# Reshaping a nanobody against a DUF5615 domain-containing protein

The starting design is a nanobody that sits on its target, a DUF5615 domain-containing protein from Bacteroidota, mainly through CDR3, with help from CDR1. All structures and binding effects described here are computed rather than measured.

Target sequence: MKILANENFPKASIQWLRERHVDIISVGEHYSGSKDEEVMNLAIQENRTILTFDRDYGELIFKKGYKPLAGVVYFRWNSFTPEAPGQFIHELLTNADVQLTGNFSVIDENFIIRQRKI

Starting nanobody: QVQLQESGGGLVQAGGSLRLSCAASGSILDDSRITWYRQAPGKQREWVATMYSDGSKKYASSVEGRFTLSRDNAKNTVYLQMNSLKPEDTAVYYCNLDDLIDDYWGQGTQVTVSS

The two are predicted to dock like this:
Amino acid sequence: MKILANENFPKASIQWLRERHVDIISVGEHYSGSKDEEVMNLAIQENRTILTFDRDYGELIFKKGYKPLAGVVYFRWNSFTPEAPGQFIHELLTNADVQLTGNFSVIDENFIIRQRKI
Amino acid sequence: QVQLQESGGGLVQAGGSLRLSCAASGSILDDSRITWYRQAPGKQREWVATMYSDGSKKYASSVEGRFTLSRDNAKNTVYLQMNSLKPEDTAVYYCNLDDLIDDYWGQGTQVTVSS
């Protein structure tokens, strides 16, 4: 699974995932200041799952028709430790019952996952 | 931008009925859920009922059998039919719409049940 972390994805989470050999590129490290459309196009080109706290990716998919078929994970969290998003996504990546590819996945503060096909 | 408007509240005698409406305007995703909550003065907000996107419905035990959800897709409106009302049903009723990306709240409608 190849991941593209949006700019505001916590650095501690990125480091936590890399220590566990997850292939992850960070917008904040290499593409700082990129617009959401540019991040979306990069994810599509490289077949990477997007991790984001930004609602705009849902609008790009469902209102503007973008097709990031590797999937998008949208965290609807208001408060969390910097490692928590990384720990949760690692659990999802190792869970055979959850498929991120092809889905817009929304994770709420109670850790409930809702998915819609892209 | 989604906007919600509740209506249908008022004063009613115990044993009476009211129908609340939650009308949504704006662009709504197919996977939306609509939930009714209520809050009496000095108490915490209480879940009442949820209509899921597949049309299934769930009710709090305190209202099951007395309250019924329905929807009018043409008007983009969900209704809460409240029958056999009791004084303990007195509260401000709020509707919440969760469209997967965001959630939205109405301003609330007052329901007062006199004994």

Numbering runs sequentially along each chain and follows no antibody scheme. In CDR3, Leu100 lies against the target's strands and Ile101 against a helix, while Asp98, Asp102 and Asp103 pair with target arginines. From CDR1, Asp31 and Arg33 approach the target's Arg114. Every change is made in the nanobody, and each mutant is built on and compared with the current lead, initially this design.

## Aspartate 98 to threonine, leucine 100 to alanine

Asp98 forms salt bridges with the target's Arg76 and Arg114. Leu100 rests on target residues Phe104, Val106, Arg114 and Arg116, with a backbone hydrogen bond to Arg76. Predicted binding after these changes is weaker, and the mutant has no reliable pose. Losing either the charge or the hydrophobic bulk could be responsible.

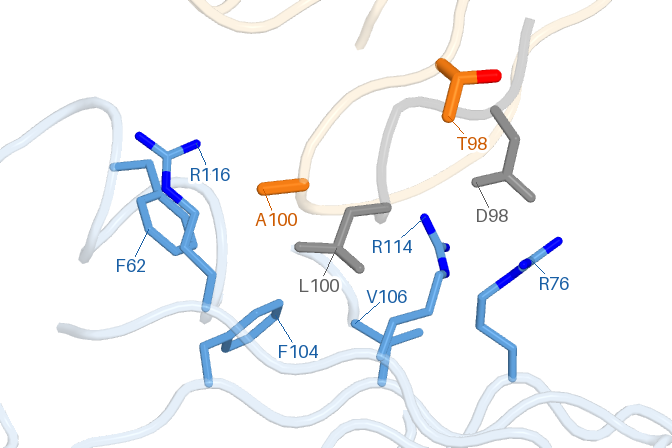
Leucine 100 to alanine and aspartate 98 to threonine, with old side chains gray, new ones orange and target residues, including Arg76, Phe104 and Arg114, blue. Each close-up shows one of several predicted models, with close polar atoms joined by dashes; the text follows the consensus of the predictions, so the two can differ.

## Leucine 29 to aspartate, aspartate 31 to tyrosine, isoleucine 101 to tryptophan, aspartate 102 to leucine

Leu29 grazes the target's Phe62 and Arg116, and Asp31 makes a backbone hydrogen bond to its Arg114. Ile101 lies on target Arg55 and Gly58 with a backbone hydrogen bond to Tyr74, and Asp102 pairs with that same Arg55. Modeling suggests that this mutant loses affinity. It cannot be placed with confidence, though crowding at the helix and a lost salt bridge are plausible causes.

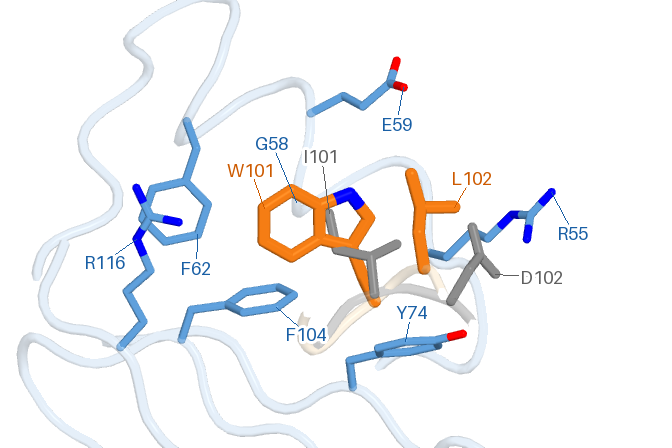
Isoleucine 101 to tryptophan and aspartate 102 to leucine, near target Arg55, Gly58, Phe62 and Tyr74.

## Leucine 29 to isoleucine, aspartate 30 to glutamate, arginine 33 to glutamate, isoleucine 34 to valine

Leu29 and Asp30 only brush the target, Ile34 makes no steady contact, and Arg33 leans on the target's like-charged Arg114. Together, the changes are predicted to make little difference, so the starting design remains the current lead. Glu33 now pairs with target Arg114, while target Arg116 gains a salt bridge from Asp31 and a backbone hydrogen bond from Asp99. These attractive contacts do not explain the flat result.

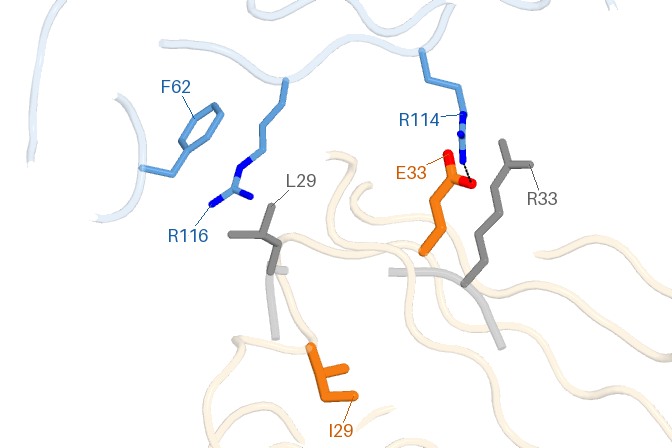
Arginine 33 to glutamate and leucine 29 to isoleucine, with target Phe62, Arg114 and Arg116.

## Tyrosine 104 to tryptophan

The nanobody's Tyr104, at the end of CDR3, just reaches the target's Arg55. This mutant's predicted affinity rises far above that of the current lead, which it replaces.

Trp104 itself makes no steady target contact, but the pose shifts. Asp31 gains a salt bridge to target Arg116, and Arg33 settles against target Asp108, although it also nears the target's positive Arg76. Leu100 and Ile101 give up their backbone hydrogen bonds, and Ile101 leaves target Arg55. The larger ring presumably acts indirectly, perhaps by altering how CDR3 is held.

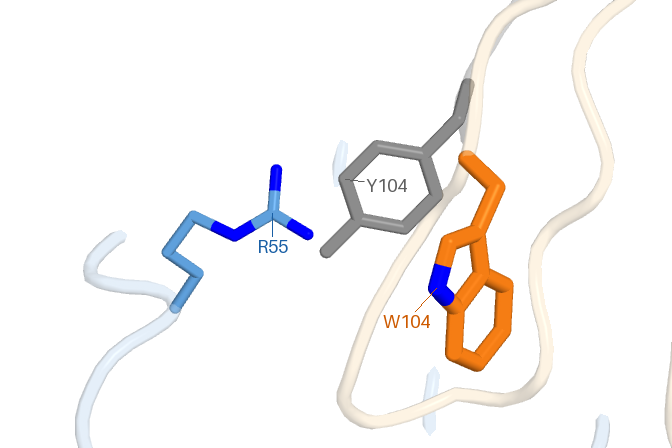
Tyrosine 104 to tryptophan, with target Arg55.

## Aspartate 98 to asparagine, aspartate 99 to glutamate

Asp98 bridges the target's Arg76 and Arg114, and Asp99 makes a backbone hydrogen bond to its Arg116. Computed binding after these changes is far weaker, with no dependable pose. Neutralizing the partner of two arginines seems a likely cause, but the longer side chain at 99 may contribute.

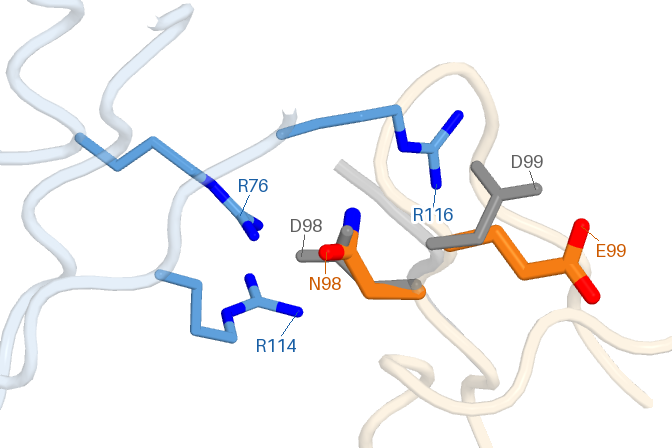
Aspartate 98 to asparagine and aspartate 99 to glutamate, laid onto the earlier pose beside target Arg76, Arg114 and Arg116.

## Leucine 29 to valine, serine 32 to threonine

In CDR1, Leu29 skims the target's Arg116 and Ser32 its Arg114. Modeling suggests that the nanobody loses affinity. Both light contacts persist and Tyr37 gains a hydrogen bond to target Glu109, but Asp31 loses its salt bridge and Leu100 comes off target Gln115. Two β-branched side chains may nudge the loop out of position.

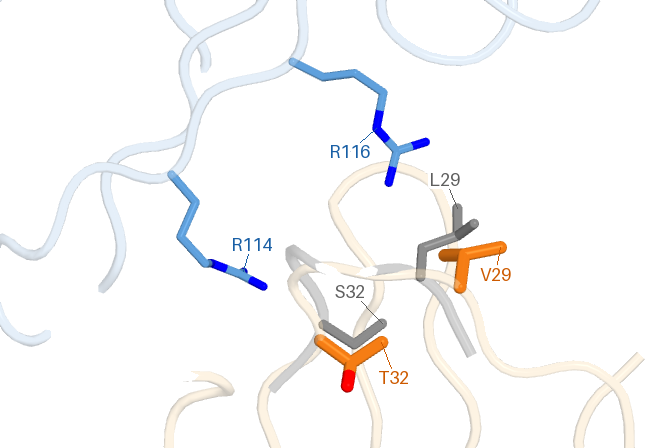
Leucine 29 to valine and serine 32 to threonine, with target Arg114 and Arg116.

## Aspartate 30 to glutamate, tyrosine 52 to histidine

Asp30 has no lasting target contact. Tyr52, in CDR2, hydrogen-bonds to the target's Asp108 and Asn110 and rests against its Asp108 and Ile112. The changes are predicted to make the nanobody bind far worse, and no convincing pose emerges. Histidine may be too short to reproduce the tyrosine's contacts.

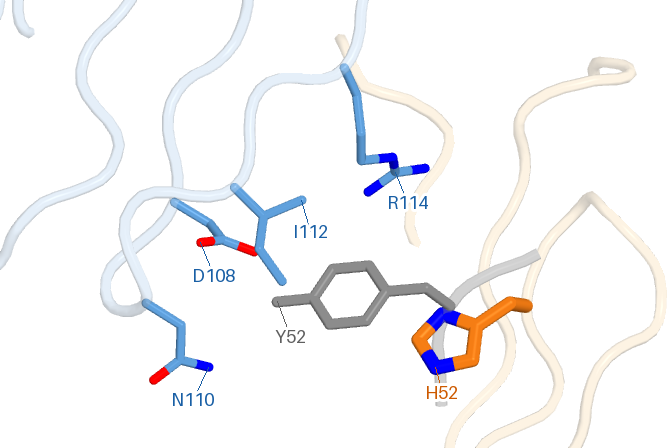
Tyrosine 52 to histidine, near target Asp108, Asn110 and Ile112.

## Arginine 33 to tyrosine

Arg33 has mixed surroundings, forming salt bridges with the target's Asp108 and Glu109 while lying close to its Arg76 and Arg114. The mutant's expected affinity sinks far below the current lead's. Tyr33 lies against target Arg114 and hydrogen-bonds to the backbone of target Gln115, and Asp31, Thr35 and Trp47 gain contacts. However, Tyr52 loses target Asp108, and Asp31 loses its backbone hydrogen bond. Releasing the target's acidic patch probably costs more than the new contacts return.

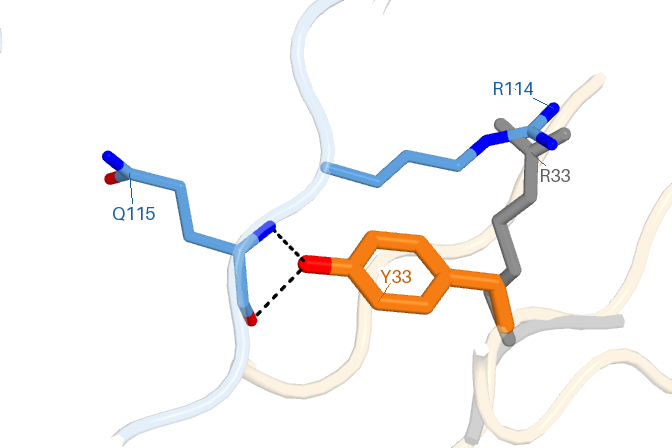
Arginine 33 to tyrosine, with the old nanobody laid onto the new pose beside target Arg114 and Gln115.

## Serine 32 to tyrosine, tyrosine 52 to leucine, leucine 100 to arginine, isoleucine 101 to alanine

Ser32 brushes target Arg114, and Tyr52 holds the patch around target Asp108. Leu100 covers the target's Val106, Arg114 and Gln115, and Ile101 its Gly58 and Phe62. Predicted binding is far weaker, and the pose is uncertain. Adding an arginine among arginines while stripping away hydrophobic packing looks unfavorable, though no single change can be blamed.

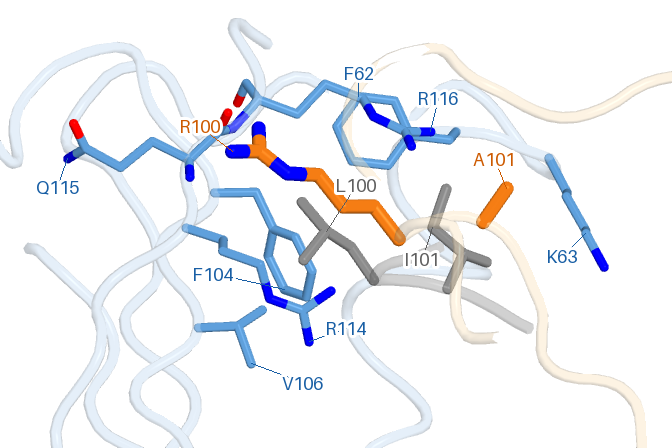
Leucine 100 to arginine and isoleucine 101 to alanine, laid onto the earlier pose near target Phe62, Val106 and Arg114.

## Leucine 29 to phenylalanine, tyrosine 52 to isoleucine

Leu29 grazes target Arg116, while Tyr52 hydrogen-bonds to the target's Asp108 and Asn110. Modeling suggests a large loss of affinity, without a trustworthy pose. Isoleucine cannot make those side-chain bonds, which may explain the loss, as might the added bulk at 29.

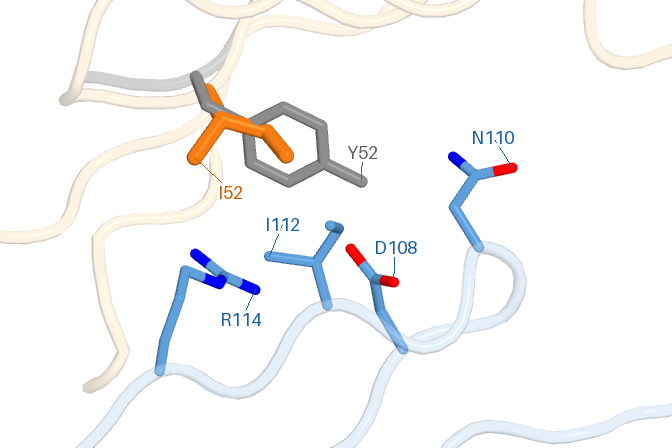
Tyrosine 52 to isoleucine, laid onto the earlier pose near target Asp108, Asn110 and Ile112.

## Arginine 33 to tyrosine, tyrosine 52 to aspartate, serine 53 to isoleucine, aspartate 103 to isoleucine

Arg33 and Tyr52 both hold target Asp108, Ser53 has no steady partner, and Asp103 pairs with target Arg55. These changes are predicted to make the nanobody bind better, and all four pass into the current lead.

The pose shifts. Tyr33 lies on target Arg114 and bonds to the target's Gln115 backbone, and Thr35 hydrogen-bonds to that same Arg114. Ile53 meets target Arg116 and Ile103 target Arg76. Asp52 makes no steady contact, while Trp47 and Lys58 leave target Asn110. The nanobody seems to trade the acidic patch for packing against arginines, whose aliphatic stems and flat ends suit nonpolar neighbors. That may be why Tyr33, very costly alone, is accommodated here.

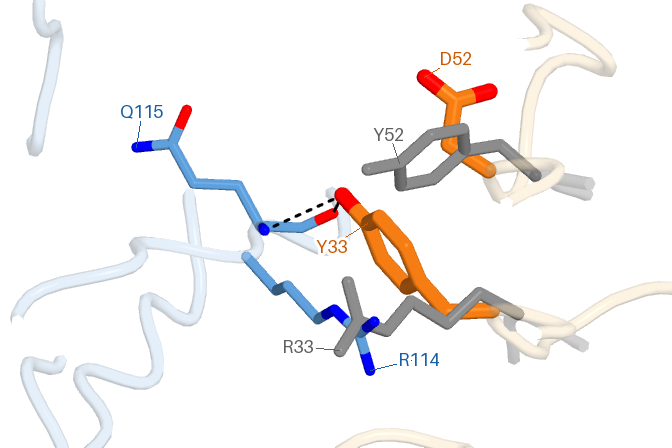
Arginine 33 to tyrosine and tyrosine 52 to aspartate, with the old nanobody laid onto the new pose beside target Arg114 and Gln115.

## Isoleucine 53 to leucine, leucine 100 to aspartate

Ile53 touches target Arg116, and Leu100 nestles among the target's Phe104, Val106, Arg114, Gln115 and Arg116. The mutant's computed affinity falls far below the current lead's, with no reliable pose. Burying a carboxylate against hydrophobic residues is the likelier problem, even with arginines nearby.

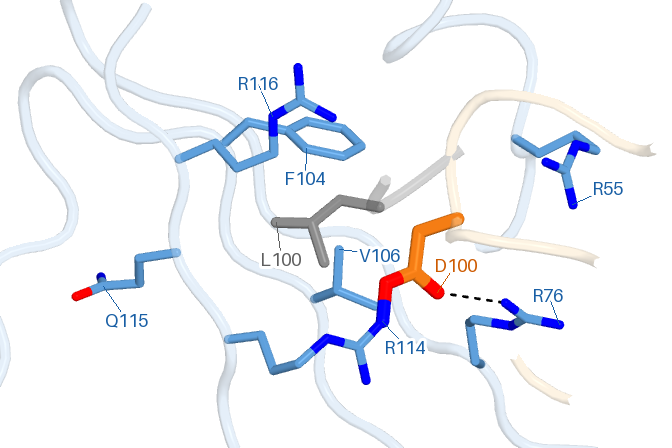
Leucine 100 to aspartate, among target Phe104, Val106, Arg114 and Arg116.

## Aspartate 98 to tyrosine, aspartate 99 to glycine

Asp98 still bridges the target's Arg76 and Arg114, and Asp99 keeps its backbone hydrogen bond to target Arg116. Predicted binding after these changes is far weaker, and the mutant cannot be placed securely. Tyrosine removes the charge pairing, and glycine may loosen the loop.

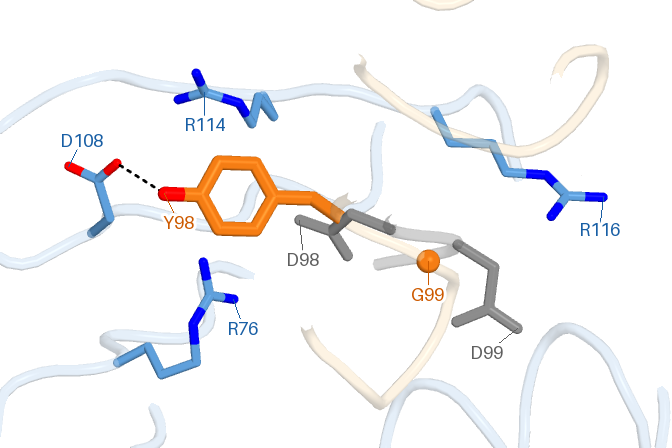
Aspartate 98 to tyrosine and aspartate 99 to glycine, near target Arg76, Arg114 and Arg116.

## Isoleucine 103 to aspartate

Ile103 rests against target Arg76, and this change restores the starting residue. Modeling suggests that the nanobody loses affinity. Asp103 finds no steady partner, despite its salt bridges in earlier poses, so nonpolar packing appears more useful here than a negative charge.

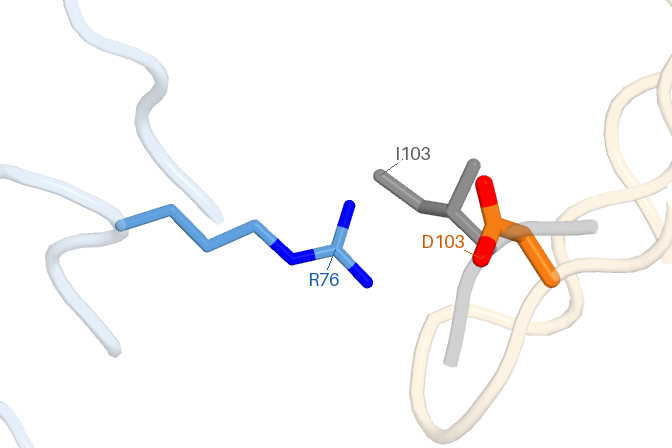
Isoleucine 103 to aspartate, with target Arg76.

## Isoleucine 34 to valine

Ile34, in CDR1, has no persistent target contact. The change is predicted to leave binding about the same and is not carried forward. Val34 also stays clear of the target, so the missing methyl group probably matters little.

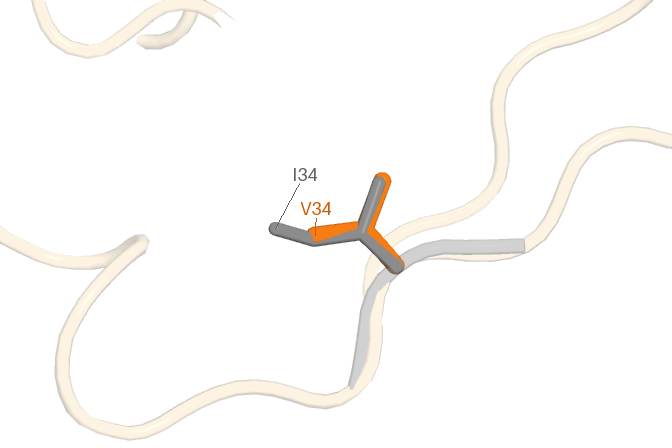
Isoleucine 34 to valine, with no target residue close enough to draw.

## Isoleucine 28 to aspartate, aspartate 31 to glutamine

Ile28 makes no steady contact, while Asp31 lies against target Arg116 and forms a salt bridge with it. This mutant's predicted affinity rises above the current lead's, and both changes are kept. Gln31 preserves the packing and hydrogen-bonds to that arginine, Asp28 stays off the target, and Ile101 gains contact with target Lys63. A neutral partner apparently suffices at 31, though either change could supply the gain.

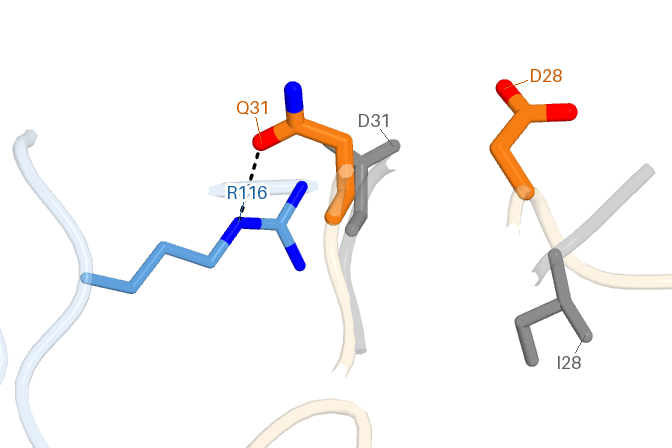
Aspartate 31 to glutamine and isoleucine 28 to aspartate, with target Arg116.

## Glutamine 31 to aspartate, tyrosine 33 to arginine

Gln31 holds target Arg116, and Tyr33 engages the target's Arg114 and Gln115. Restoring both starting residues is predicted to make the nanobody bind far worse, with no clear pose. Asp31 was tolerated in earlier leads, so suspicion falls on Arg33, which would put a positive charge beside target Arg114, now without Tyr52 to help hold the acidic patch.

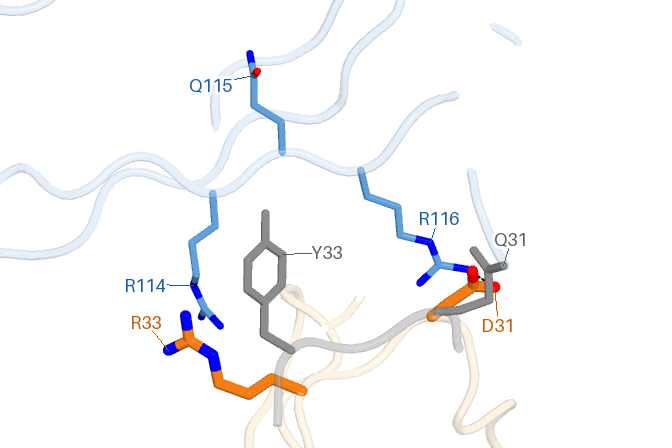
Tyrosine 33 to arginine and glutamine 31 to aspartate, near target Arg114, Gln115 and Arg116.

## The final design and what the target wants

The best design overall is the mutant that introduces Asp28 and Gln31, which also carries Tyr33, Asp52, Ile53, Ile103 and Trp104. It is predicted to bind far better than the start, and its interface is modeled with confidence.

Final nanobody: QVQLQESGGGLVQAGGSLRLSCAASGSDLDQSYITWYRQAPGKQREWVATMDIDGSKKYASSVEGRFTLSRDNAKNTVYLQMNSLKPEDTAVYYCNLDDLIDIWWGQGTQVTVSS

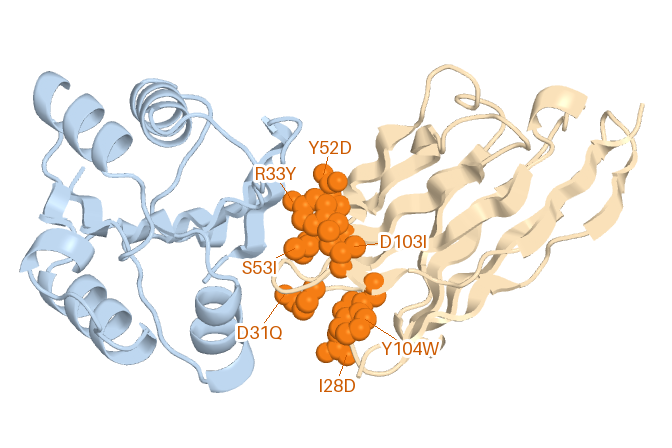
The whole final complex, with the target pale blue, the nanobody pale orange and side chains that differ from the start as orange spheres.

The predictions favor a CDR3 with a hydrophobic center flanked by acids. Leu100 covers the target's Phe104 and Val106, and Ile101 meets its helix at Gly58, Phe62 and Lys63. Asp98 pairs with the target's Arg76 and Arg114, and Asp102 with its Arg55. Tryptophan is favored over tyrosine at nanobody position 104, apparently for an indirect reason.

Around that center, the predictions favor packing and hydrogen bonding against the target's arginines: aromatic Tyr33 and small, polar Thr35 at Arg114, polar Gln31 and aliphatic Ile53 at Arg116, and Ile103 at Arg76. They disfavor mutants that remove the acid at 98 or make 100 small or charged, although those changes always come with others. They also caution against assuming that every arginine needs an acid, since isoleucine outperforms aspartate at 103 in the later pose. Finally, positions 33 and 52 look interdependent, and replacing either accompanies a predicted gain only when both change, alongside isoleucines at 53 and 103.